Q: The target is a STAS-like domain-containing protein from Anaerobutyricum hallii: MTTIKVNEFLETAFDMEYAEILKEKIMPYIESDKHVLLDFKGVEHFTPLFFNTSLCSILFDIGKEKYDNLITVFNLPDYAKDSYNECYEDTIDNHFEGLNKYELRELGYKLLNIDEEDN

The starting design is a 93-residue minibinder: SSILDEFLKHVRTPAHLISFVRYYARKQKIDPAEFLEQLIAATRAEIDSTTDPDYVEGYELILARLKQLLAEAEREARRGGGGPWSRRRRRRR

Where do they meet?

A: The binder's helices 1, 2 and 4 cover target patches around Met16, Leu49 and the helix from Lys101 to Leu112. All structures and outcomes here are computed, so experiments might disagree.

Q: What should I expect from p.Gly58Val + p.Gln68Phe in helix 4? Gly58 grazes target Leu104 and Arg105; Gln68 grazes target Leu112.

A: Expect weaker binding than the start, which remains the current lead. No reliable pose emerges; either larger side chain might crowd the interface.

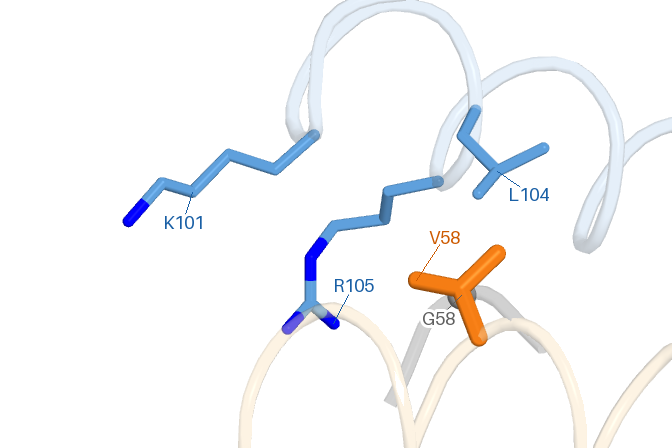
Replacement p.Gly58Val (old side chain gray, new orange) with target Lys101, Leu104 and Arg105 (blue). Throughout, dashed lines are the polar contacts of just the one model drawn; a bond that most other predictions lack is treated as absent in the text.

Q: Binder His16, in helix 2, rests against target Leu49. Does p.His16Asp give better affinity?

A: No, predicted affinity is about equal, so it is dropped. Asp16 only brushes that leucine. Binder Leu8 and His10 gain target Phe96 and Asn52 respectively, while binder Val11 loses target Leu111, perhaps an even trade.

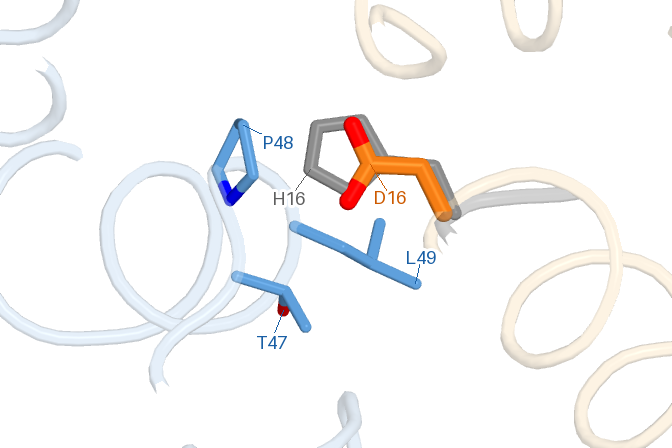
Replacement p.His16Asp with target Thr47, Pro48 and Leu49.

Q: Does p.His16Trp + p.Tyr55Phe + p.Arg65Met hurt or help? His16 meets target Leu49, while helix 4's Tyr55 and Arg65 hydrogen-bond to the target backbone at Lys101 and Leu111 respectively.

A: It hurts predicted binding. Both hydrogen-bonding groups disappear, but without a dependable pose the cause is unclear.

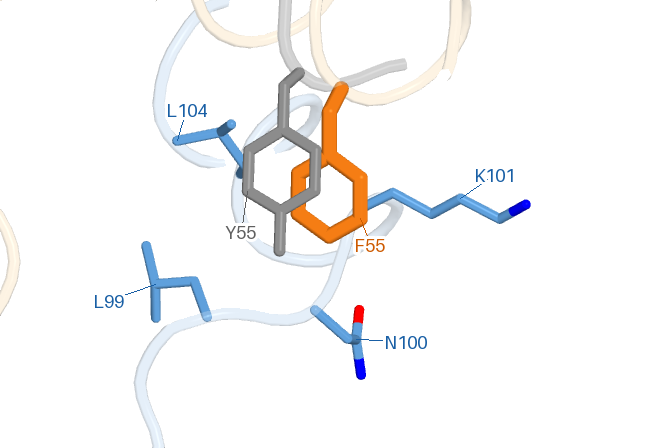
Replacement p.Tyr55Phe with target Leu99, Asn100, Lys101 and Leu104.

Q: Binder His10, in helix 1, touches target Thr53. Is p.His10Val an upgrade or a downgrade?

A: A predicted upgrade, and it becomes the current lead. Val10 keeps that contact and adds a backbone hydrogen bond to target Asn52. A compact, branched side chain probably seats better here.

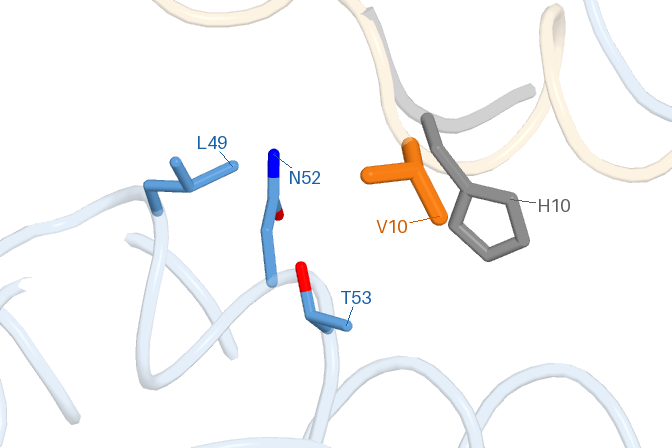
Replacement p.His10Val with target Leu49, Asn52 and Thr53.

Q: Arg89, in the binder's tail, has no lasting target contact. How does p.Arg89Ala compare with the current lead?

A: It is predicted to match it, and is not kept. Alanine finds no partner either.

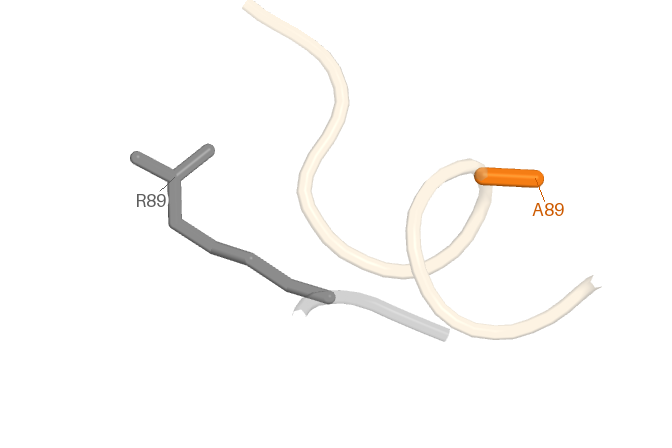
Replacement p.Arg89Ala, the old binder overlaid on the new pose, with no target residue nearby.

Q: What does p.Phe7Tyr + p.Gly58Trp + p.Arg93Asn do to affinity? Helix 1's Phe7 contacts target Leu111, Gly58 skims target Leu104 and Arg105, and the tail's Arg93 is unengaged.

A: It lowers predicted affinity sharply, leaving no trustworthy pose. Bulk at binder position 58 is again a suspect, though burying tyrosine's hydroxyl could also be costly.

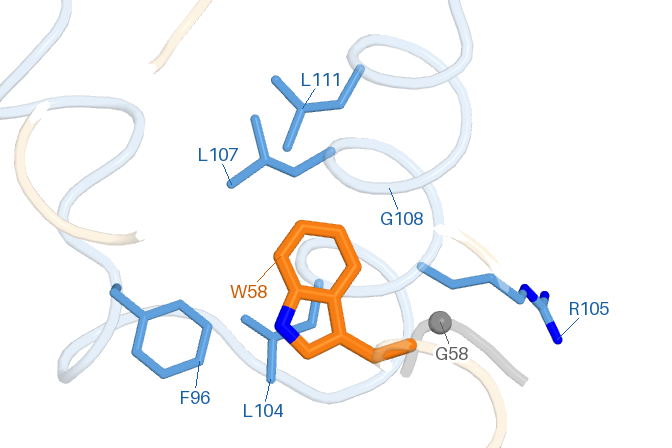
Replacement p.Gly58Trp with target residues including Leu104, Arg105 and Gly108.

Q: What would you expect from p.Arg90Phe, at another tail arginine without a steady partner?

A: Expect roughly unchanged binding, so the current lead stays. Phenylalanine also makes no lasting contact.

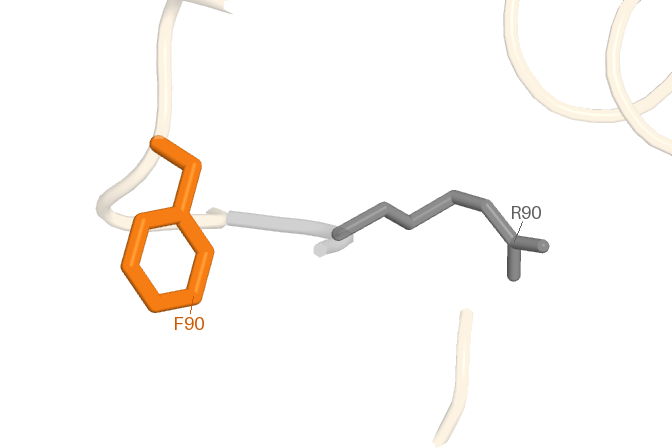
Replacement p.Arg90Phe, the old binder overlaid on the new pose, with no target residue nearby.

Q: Binder His16 still lies against target Leu49. Does p.His16Asp improve on the current lead?

A: Yes, predicted affinity is better, and it is kept. Asp16 and binder Val10 both touch target Leu49, although binder Val11 loses target Leu111. The same replacement is neutral alongside binder His10, so its benefit appears to depend on the valine.

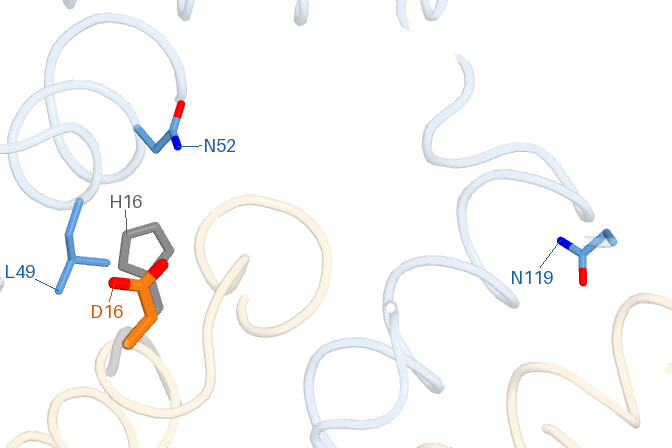
Replacement p.His16Asp with target Leu49, Asn52 and Asn119.

Q: Binder Tyr55 lies against target Asn100 and Lys101, bonding to the latter's backbone. Say whether p.Tyr55Arg hurts or helps.

A: Neither, by prediction, so tyrosine stays. Arg55 hydrogen-bonds to the target's Leu99 backbone and touches its Lys101 and Leu104, possibly offsetting binder Ile62's lost contact with target Leu104.

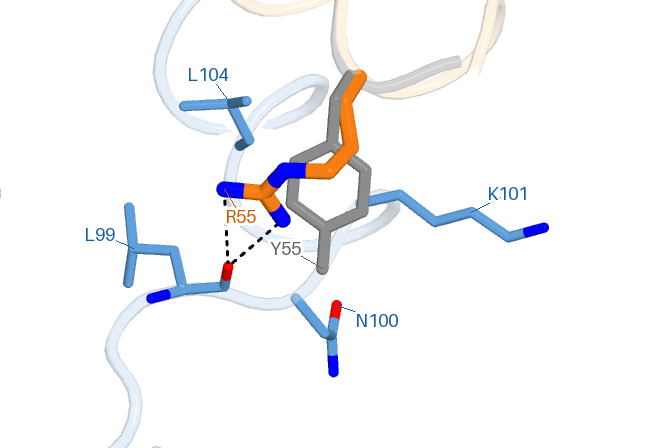
Replacement p.Tyr55Arg with target Leu99, Asn100, Lys101 and Leu104.

Q: Is p.Asp54Asn + p.Tyr55Val + p.Leu61Phe, all in helix 4, an upgrade or a downgrade? Asp54 salt-bridges target Lys101, Tyr55 bonds to that lysine's backbone, and Leu61 contacts target Arg105, Gly108, Tyr109 and Leu112.

A: A predicted downgrade. The salt bridge and hydrogen bond vanish, Phe61 misses target Leu112, and binder Leu17 and Ile62 lose their packing. Together these losses probably outweigh gains such as binder Arg12 pairing with target Asp90.

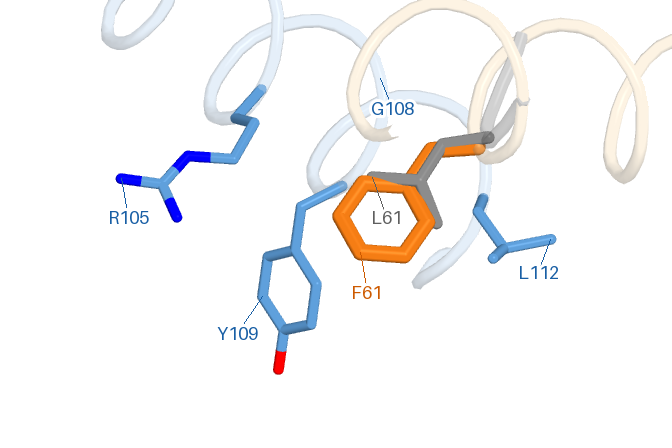
Replacement p.Leu61Phe with target Arg105, Gly108, Tyr109 and Leu112.

Q: Binder Leu17, in helix 2, presses on target Leu111. How does p.Leu17Tyr compare?

A: It is predicted to fall far below the current lead, with no convincing pose. Tyrosine may be too large or polar for this hydrophobic spot.

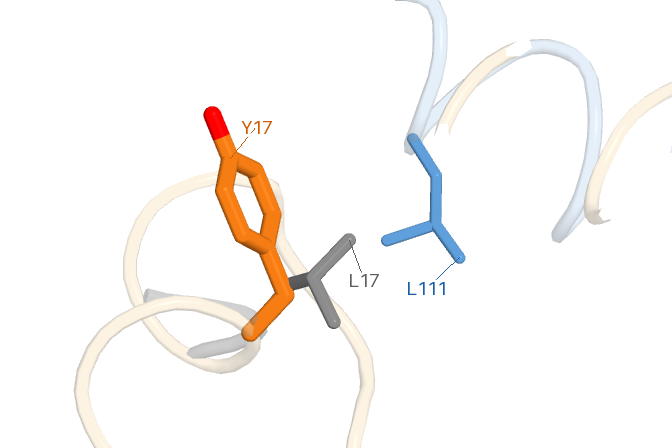
Replacement p.Leu17Tyr with target Leu111.

Q: What does p.Tyr55Phe alone do to affinity, given Tyr55's hydrogen bond to the target's Lys101 backbone?

A: Predicted affinity holds steady, and the current lead stands. Phe55 still meets target Asn100 and Lys101, while binder Tyr24 loses target Met16. The hydrogen bond looks dispensable, so this replacement alone is unlikely to explain the earlier triple's decline.

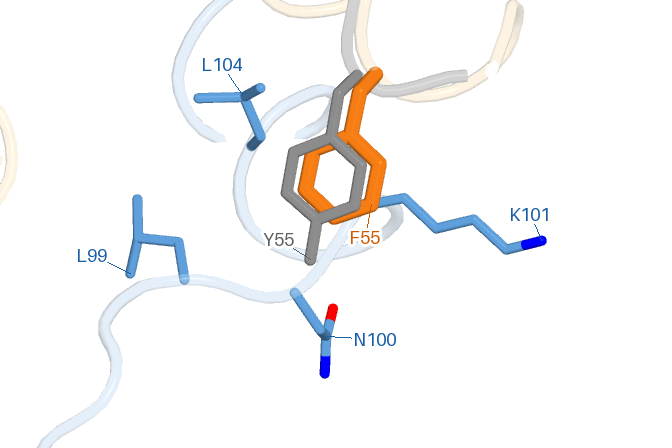
Replacement p.Tyr55Phe with target Leu99, Asn100, Lys101 and Leu104.

Q: Binder Tyr23, in helix 2, spans target Met16, Glu17 and Glu20. What should I expect from p.Tyr23Thr?

A: Expect much weaker binding. Thr23 reaches only the methionine, and binder Lys9 loses a hydrogen bond to target Ser57. A new salt bridge from binder Lys27 to target Glu20 apparently cannot replace the ring's broad coverage.

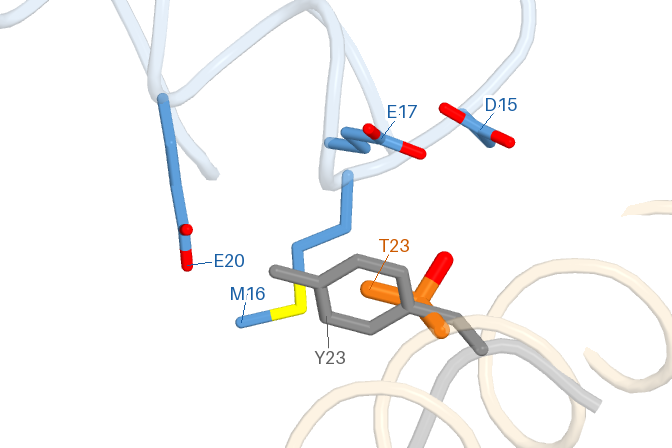
Replacement p.Tyr23Thr with target Asp15, Met16, Glu17 and Glu20.

Q: Does p.Phe7Val + p.Leu61Ile give better affinity? Phe7 touches target Leu111; Leu61 touches target Arg105, Gly108, Tyr109 and Leu112.

A: No, computed affinity is about equal, and neither is kept. Val7 disengages and Ile61 loses target Arg105, but binder Leu8 reaches target Leu104, perhaps compensating.

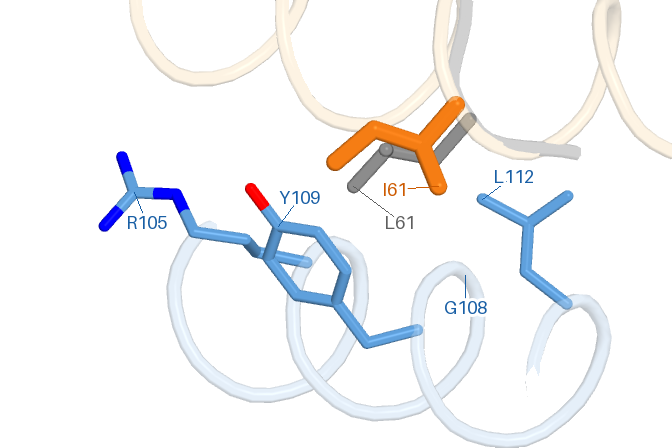
Replacement p.Leu61Ile with target Arg105, Gly108, Tyr109 and Leu112.

Q: In helix 2, Ser19 just reaches target Asp15, Met16 and Leu49, and Arg26 salt-bridges target Glu17. Does p.Ser19Glu + p.Arg26Lys hurt or help?

A: It helps predicted binding, and both carry forward. Lys26 preserves the bridge. Glu19 settles against serine's former neighbours and hydrogen-bonds to the target's Met16 backbone. That plausibly outweighs repulsion from target Asp15, though neither replacement is isolated.

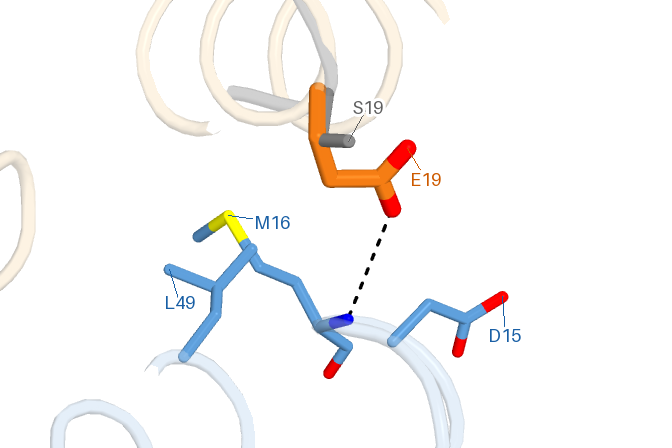
Replacement p.Ser19Glu with target Asp15, Met16 and Leu49.

Q: Is p.Ser2Asn + p.Lys9Arg + p.Arg92Ile an upgrade or a downgrade? Helix 1's Lys9 hydrogen-bonds to target Ser57, touches target Phe60 and salt-bridges target Asp61. Ser2 and Arg92, near the binder's ends, lack steady partners.

A: A predicted upgrade, making it the current lead. Arg9 trades those polar links for a hydrogen bond to the target's Asn52 backbone, still touching its Ser57 and Phe60. Binder Leu8, Val11 and Tyr23 gain interactions with target Leu99, Leu111 and Glu20 respectively, while binder Asp52 loses target Lys101. Asn2 and Ile92 remain unengaged, but the credit belongs to the set.

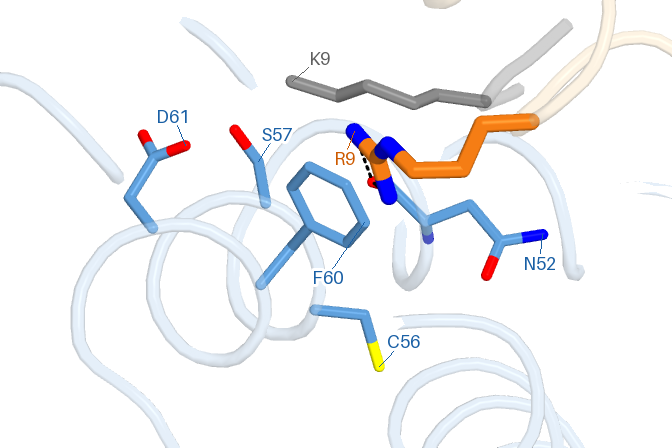
Replacement p.Lys9Arg with target Asn52, Cys56, Ser57, Phe60 and Asp61.

Q: Evaluate p.Glu19Met + p.Tyr55Asp. Glu19 and Tyr55 bond to the target backbone at Met16 and Lys101 respectively.

A: This design is predicted to underperform the current lead badly, and its pose is uncertain. Methionine cannot reproduce glutamate's hydrogen bonding, and aspartate offers little packing surface; either could matter.

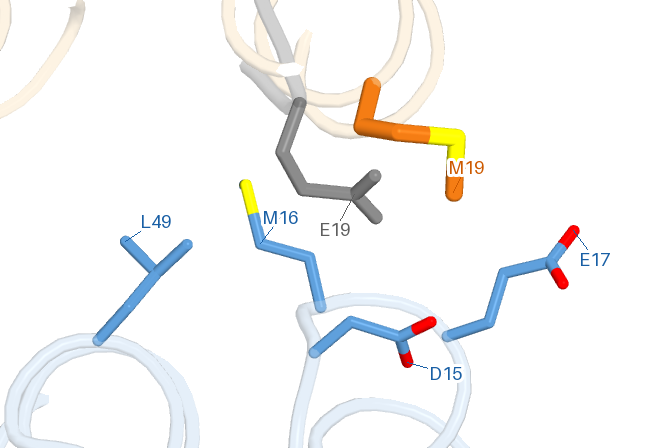
Replacement p.Glu19Met, overlaid on the earlier design's pose, with target Asp15, Met16, Glu17 and Leu49.

Q: Binder Val10 sits against target Leu49, Asn52 and Thr53. What does p.Val10Gly do to affinity?

A: It greatly lowers predicted affinity. Gly10 merely skims target Pro48, Leu49 and Asn52. Binder Arg9 loses target Asn52 and Phe60, and binder Glu19 loses target Leu49. Glycine probably leaves a gap and loosens the helix.

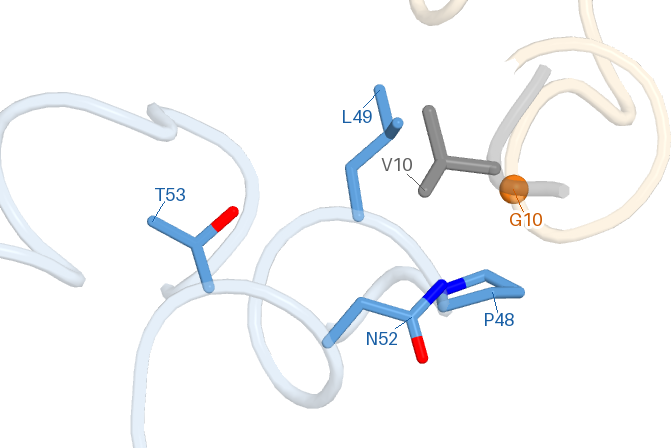
Replacement p.Val10Gly with target Pro48, Leu49, Asn52 and Thr53.

Q: Which design is best overall?

A: The one carrying p.Ser2Asn + p.Lys9Arg + p.His10Val + p.His16Asp + p.Ser19Glu + p.Arg26Lys + p.Arg92Ile. It has a confidently modelled interface and is predicted to bind far better than the start: SNILDEFLRVVRTPADLIEFVRYYAKKQKIDPAEFLEQLIAATRAEIDSTTDPDYVEGYELILARLKQLLAEAEREARRGGGGPWSRRRRRIR

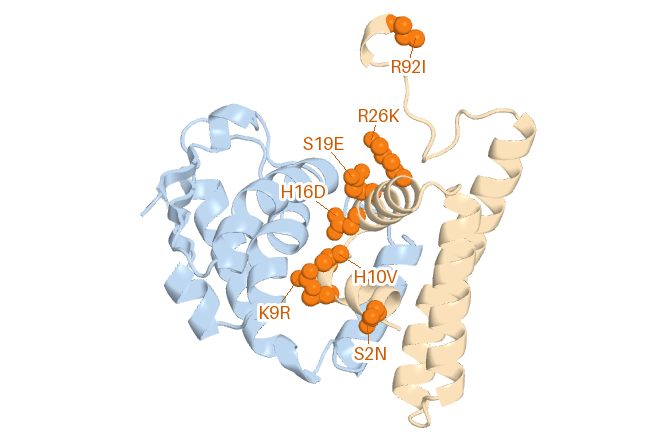
The final complex, target pale blue and binder pale orange, with changed side chains as orange spheres.

Q: What does this target want from a binder?

A: Around target Leu49, the predictions favor valine at binder position 10 and, with it, aspartate at 16. Around target Met16, they favor binder Tyr23's broad ring and the Glu19 and Lys26 pair, which supplies a hydrogen bond and a salt bridge. Binder Arg9, reaching the target's Asn52 backbone, belongs to another favored combination.

Along the target's Lys101 to Leu112 helix, the favored design places aliphatic side chains at binder positions 17, 61 and 62, and acids at 54 and 57 opposite positive charges. Binder position 55 accepts tyrosine, phenylalanine or arginine, all large enough to pack, while single tail replacements change little.

The predictions argue against glycine at binder position 10, tyrosine at 17 and threonine at 23. Bulk at 58 and short side chains at 55 also look risky, though that evidence comes only from combined replacements.